Reshaping a minibinder against SoxR

The binder covers a mostly helical surface on the MerR-type helix-turn-helix domain of SoxR, a redox-sensitive transcriptional activator from Escherichia coli. Isoleucines and alanines form a greasy stretch there, edged by arginines and lysines, and a phenylalanine and a tyrosine add an aromatic patch.

Target sequence: LLTPGEVAKRSGVAVSALHFYESKGLITSIRNSGNQRRYKRDVLRYVAIIKIAQRIGIPLATIGEAFGV

Starting binder, 93 residues: SLSKKEKRKLLLKKLRKLVKKLLSLPPGAIKPAPEPNAPPDEIPVKAFEAAIRNDPLFREIKALAAELGDTSPGDFERWGRKNSPDYRRALAQ

The two are predicted to dock like this:
Amino acid sequence: LLTPGEVAKRSGVAVSALHFYESKGLITSIRNSGNQRRYKRDVLRYVAIIKIAQRIGIPLATIGEAFGV
Amino acid sequence: SLSKKEKRKLLLKKLRKLVKKLLSLPPGAIKPAPEPNAPPDEIPVKAFEAAIRNDPLFREIKALAAELGDTSPGDFERWGRKNSPDYRRALAQ
Repeated sequence: LLTPGEVAKRSGVAVSALHFYESKGLITSIRNSGNQRRYKRDVLRYVAIIKIAQRIGIPLATIGEAFGV
Repeated sequence: SLSKKEKRKLLLKKLRKLVKKLLSLPPGAIKPAPEPNAPPDEIPVKAFEAAIRNDPLFREIKALAAELGDTSPGDFERWGRKNSPDYRRALAQ
């Protein structure tokens, strides 16, 4: 599992962006025993796809439809 | 040529296909970046991003997005304007 800081650093986005994507249902976190957010490693692929698709002008709603959410 | 409605449907169809492909890639499918201290995860993020940009299906999606001319800000851009100086810096270029 990855911390929000680890995901942010590797994906090149702010931690606040991760919280925003989660609030829109595009990614999912798990809570550890201390009630802190953790992410499965596959989240790195999701964030990369979101970032690149947004850059070319694809709306988040359309990205979400492609993710099946 | 296709209508805007038809282009949007085609874009979504192609994007679904690309997403399914990218999320299904095994760890060895993308050449690792030749970086010292490369991350120990399945696929290096920089290499994965490059693979997305260079995928022929992504190029088709990008061309459709450009033809639609739909570059209007979305929810993330509105959020970024409120919450991220780095996002505002990126928009200024």

Every complex here is a computed model, and each effect on binding is inferred from its interface rather than measured.

At the start, the binder's first helix lays L11, L15, V19 and L23 across target I58, A66, F67 and I49. Its second sets F48 and I52 against target A48 and I49, its third covers target I56, and its fourth reaches target F20. Changes always refer to the binder, and each design is built on the best so far, the parent.

Problem: What follows from K7->L in the first helix, with D41->G, D70->E and S84->D in loops?

Solution: The prediction is about level, and the parent stays. Glycine gives up a salt bridge to target R10, while E70 gains a backbone hydrogen bond with target G57. D84 pairs with target K24, but binder D75 loses that same pairing, so gains and losses may cancel.

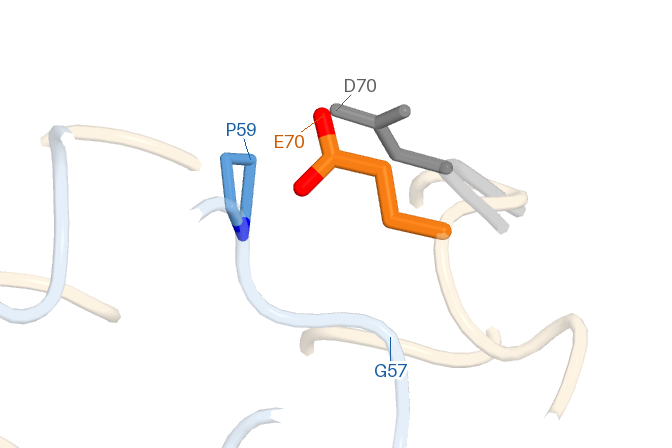
D70->E beside target G57 and P59, with the old side chain gray, the new one orange and target residues blue. Throughout, dashed lines are the polar contacts of just the one model drawn; some don't hold up in repeat predictions, and the text doesn't count them.

Problem: How does F48->W in the second helix fare alongside the loop changes E42->D, I43->D and D75->E?

Solution: It comes out behind in the prediction and is dropped. F48 touches target R45, A48 and I49, whereas tryptophan keeps only R45, and D43 loses isoleucine's contact with that arginine. A new hydrogen bond from E75 to the backbone of target L60 apparently cannot repay the lost packing.

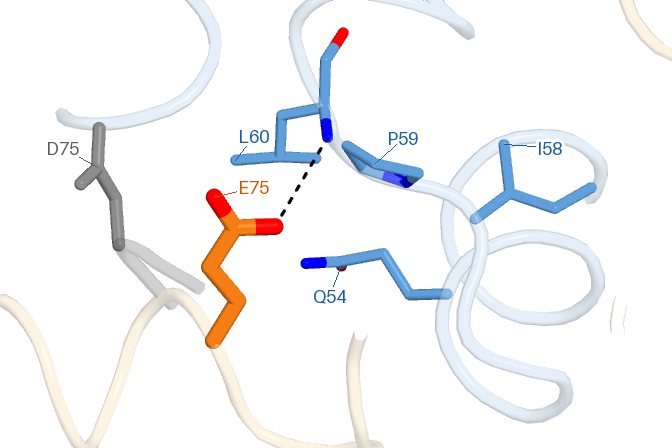
D75->E near target Q54, I58, P59 and L60, with the old binder laid onto the new pose.

Problem: Does the loop change S72->M matter by itself?

Solution: It is predicted to be harmless but no advance, so the parent stands. Methionine reaches target G57 and P59, where serine has no lasting partner, but binder L23 and I43 let go of target R45.

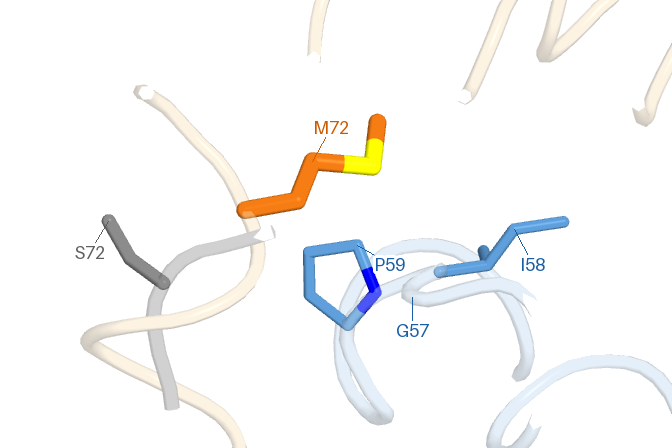
S72->M with target G57, I58 and P59.

Problem: What if three helical side chains shrink, through L12->T, L23->V and W79->S?

Solution: The calculation finds little difference, and the parent is kept. T12 loses target A66, V23 loses target I49, and S79 abandons tryptophan's contacts with target S16, A17 and F20. Binder L15 and V19 pick up target I63 and I49, which may compensate.

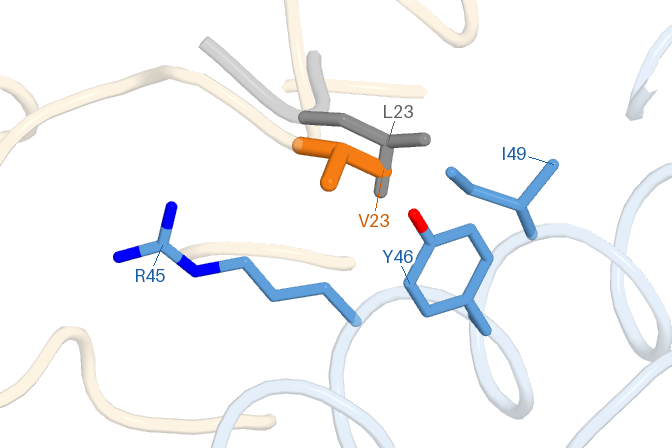
L23->V with target R45, Y46 and I49.

Problem: What does A90->F do in the fifth helix?

Solution: The design ties with the parent in the prediction and is not adopted. Unlike alanine, the ring reaches target A17, Y21 and Q54, but binder L23 and I43 slip off target R45, perhaps offsetting the gain.

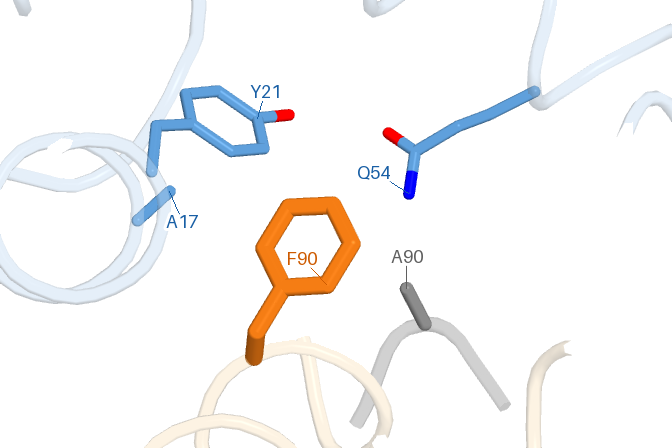
A90->F with target A17, Y21 and Q54, the old binder overlaid on the new pose.

Problem: Suppose S72->M and A90->F come together, with N37->E in a loop and E77->D in the fourth helix. What then?

Solution: The set is slightly favored by the calculation and becomes the parent. F90 now lies on target H19, F20 and S23, and M72 bonds backbone to backbone with target R55. D77 hydrogen-bonds to target S16, which the longer glutamate does not, while E37 has no stable partner. Binder D86 and Y87 also engage target K24 and F20. Fuller coverage of the aromatic patch may explain the gain, though no single change can claim it.

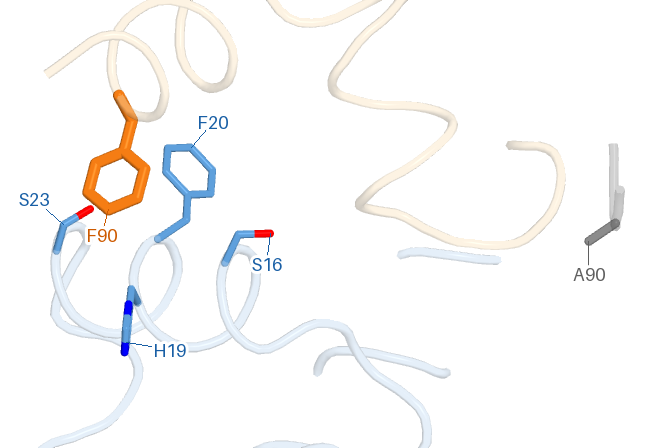
A90->F with target S16, H19, F20 and S23, the old binder overlaid on the new pose.

Problem: Where do M72->S, S84->D and F90->Q lead?

Solution: They are predicted to be harmful and are discarded. Glutamine leaves the ring's site on target H19, F20 and S23 for target A14, and S72 lacks the backbone bond to target R55. D84 gains a hydrogen bond to target S16, but binder D77 loses its own.

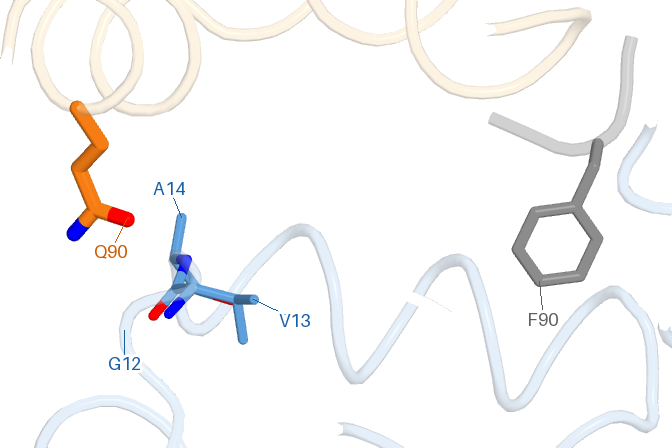
F90->Q with target G12, V13 and A14, the old binder overlaid on the new pose.

Problem: What about F48->W and Y87->A in helices, with D41->A and D70->N in loops?

Solution: The calculation strongly disfavors them, leaving the parent in place. Alanine removes Y87's hydrogen bonds to target S16 and A17 and its packing against target F20. Tryptophan again misses target I49, and the binder shifts. Both loop positions only graze the target before and after, so the aromatic changes are the likelier causes.

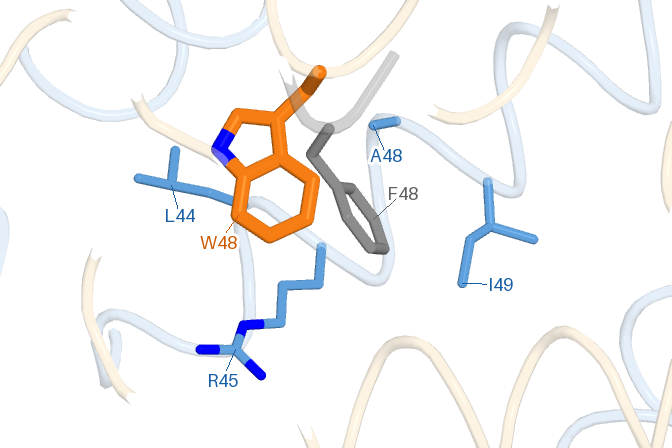
F48->W with target L44, R45, A48 and I49.

Problem: How do S24->A in the first helix, P39->A in a loop and K62->R in the third helix compare?

Solution: They come out slightly ahead in the prediction, and all carry forward. A39 meets target R41, a contact proline lacks, and the backbone of L23 regains its hydrogen bond to target R45. R62 rests on target I56 as lysine does, and position 24 still only brushes target R45. The benefit may lie in a small resettling of the chain.

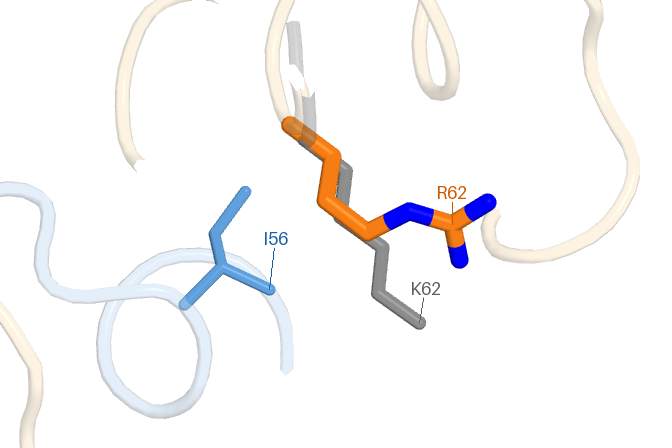
K62->R with target I56.

Problem: What happens with L11->I, L22->Y, R53->L and E67->Q, spread over the first three helices?

Solution: The design falls far behind in the prediction and is set aside. In the parent, L11, L22 and R53 touch target I58, I49 and I52 respectively, and E67 has no regular partner. The variant cannot be placed reliably on the target, so contacts cannot explain the result.

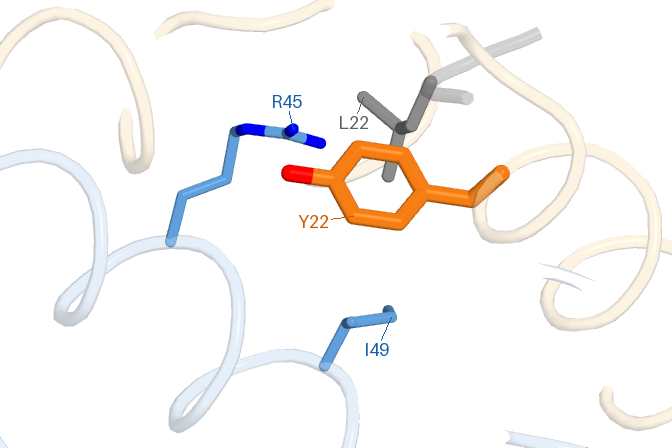
L22->Y with target R45 and I49, the old binder overlaid on the new pose.

Problem: What is the effect of L15->F and Y87->F in helices, plus E42->D and M72->D in loops?

Solution: This set is disfavored by the calculation and is not kept. F15 trades target I58 for I49, A53 and I63, and D42 preserves the salt bridges to target R10 and R41. However, D72 loses target Q54, and F87 loses target S16, A17 and F20. Tyrosine's hydroxyl may be what holds that ring in place.

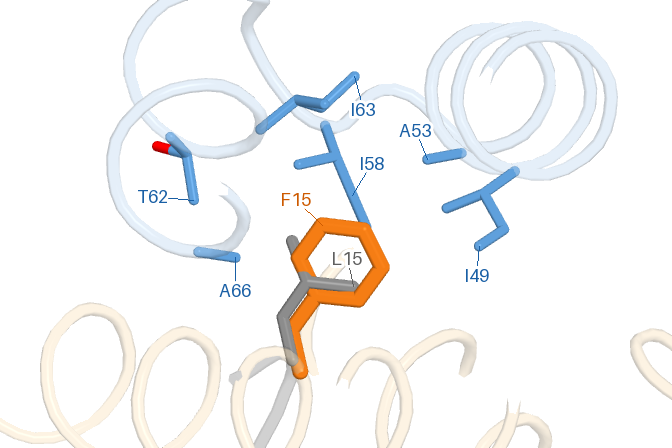
L15->F with target I49, A53, I58, I63 and A66.

Problem: How does F90->I do with the loop changes E42->I, I43->E and M72->K?

Solution: The prediction puts it behind the parent, which stays. Uncharged I42 cannot pair with target R10 and R41, E43 leaves target R45, and K72 leaves target Q54. The binder moves, and I90 lands on target Q54 instead of H19, F20 and S23. Both charge pairing and ring packing probably suffer.

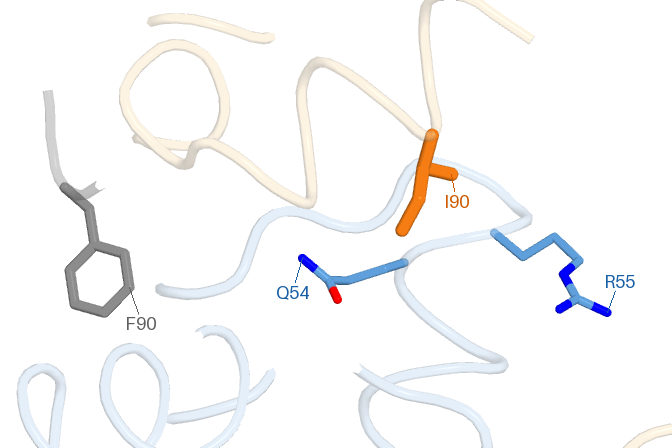
F90->I with target Q54 and R55, the old binder overlaid on the new pose.

Problem: What does F48->E do alone?

Solution: It is predicted to be harmful, so phenylalanine remains. Glutamate forms a salt bridge with target R45 but loses target A48 and I49, and binder E42 loses its bridges to target R10 and R41. This site seems to value a fitted nonpolar ring above an extra charge pair.

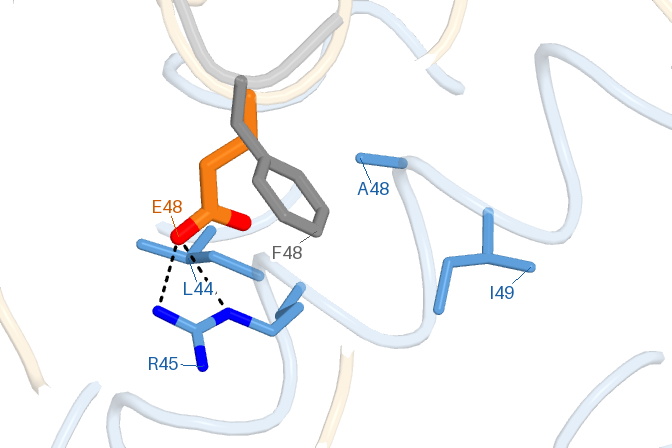
F48->E with target L44, R45, A48 and I49.

Problem: What if L11->I, L22->Y and R53->L come with the loop change P32->G?

Solution: The calculation slightly favors this design, making it the parent. I11 keeps target I58, while Y22 keeps the backbone hydrogen bond to target R45 but loses target I49. L53 still covers target I52 and removes a positive charge near target R55, plausibly easing repulsion. Position 32 has no lasting contact either way, so any effect of the flexible glycine is presumably indirect.

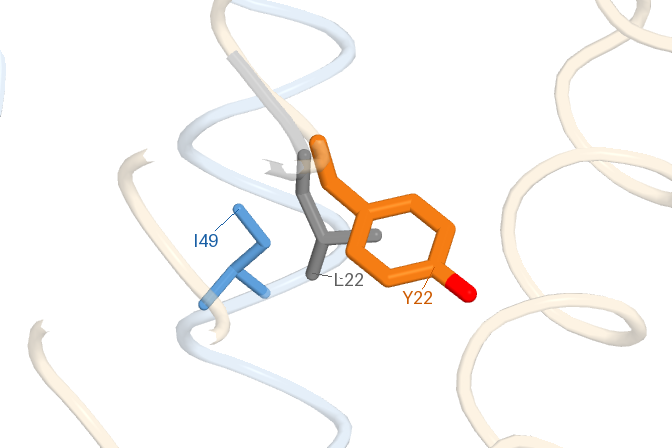
L22->Y with target I49.

Problem: How do L15->S and R16->M in the first helix fare with E35->Q and E49->Q?

Solution: They come out far behind in the prediction and are dropped. The neutral glutamines forfeit salt bridges, from position 35 to target R10 and from 49 to target K51. Small, polar S15 loses target I63 and A66, although M16 spreads onto target T62 and E65. Lost charge pairs and lost packing may both contribute.

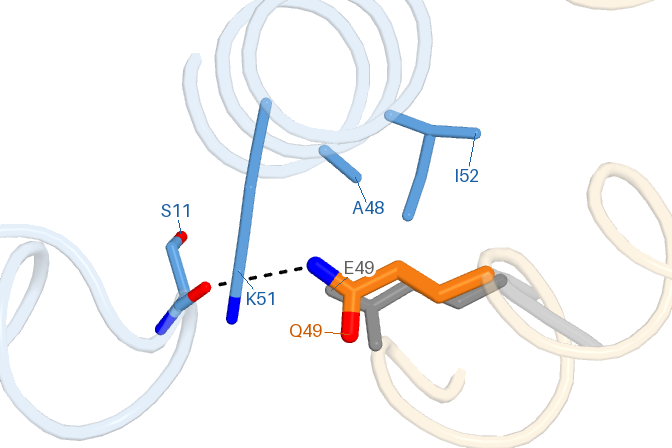
E49->Q with target S11, A48, K51 and I52.

Problem: What does E67->Q in the third helix do by itself?

Solution: It is predicted to be slightly helpful and is kept. Neither side chain holds a contact with the target. Binder V45 gains target R10, but the contacts offer no direct explanation.

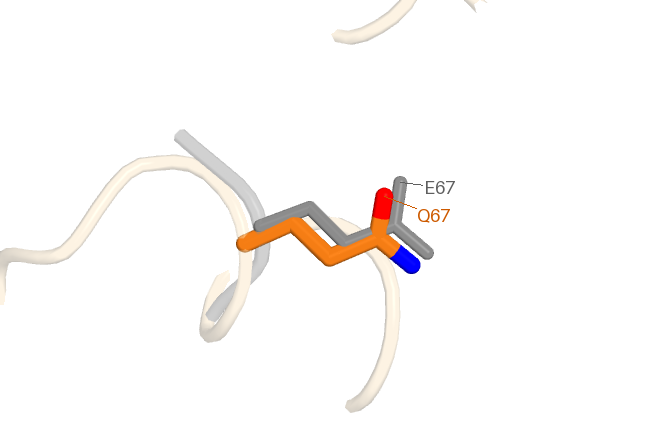
E67->Q, with no target residue close enough to draw.

That design is the best overall, far ahead of the start in the prediction and with a confidently modelled interface. It carries L11->I, L22->Y, S24->A, P32->G, N37->E, P39->A, R53->L, K62->R, E67->Q, S72->M, E77->D and A90->F. Only P32->G separates it from the design that cannot be placed reliably, so a residue without target contacts can sway a prediction greatly.

Final sequence: SLSKKEKRKLILKKLRKLVKKYLALPPGAIKGAPEPEAAPDEIPVKAFEAAILNDPLFREIRALAAQLGDTMPGDFDRWGRKNSPDYRRFLAQ

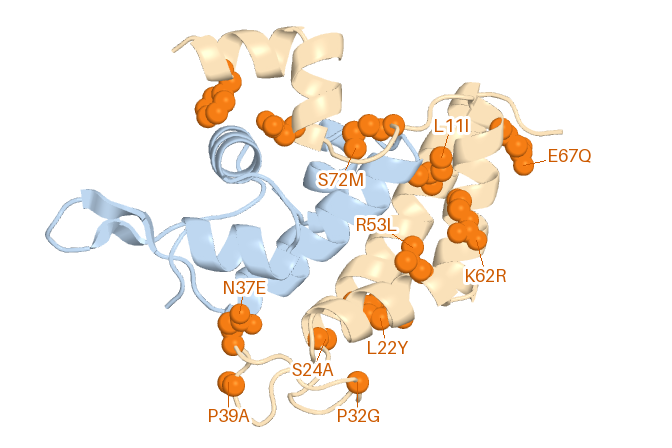
The final complex, target pale blue and binder pale orange, with side chains that differ from the start as orange spheres.

What, then, does this target want? Along its greasy stretch, the predictions favor nonpolar side chains: binder I11 and L15 over target I58, I63 and A66, binder F48 on target R45, A48 and I49, and binder I52, L53 and F58 around target I52 and I56. At the basic rim they favor acids, with binder E35 and E42 facing target R10 and R41 and binder E49 facing target K51, while the backbone at the end of the first helix receives target R45. Around target F20 they favor binder rings at 76, 87 and 90, with D77 and Y87 hydrogen-bonding to target S16. Binder M72 adds packing on target Q54 and R55.

The clearest thing to avoid is glutamate at binder position 48, which is disfavored on its own. The predictions also go against designs that put tryptophan there, make L15 small and polar, neutralize the rim acids, or replace M72, Y87 or F90, though each of those warnings rests on several changes made together.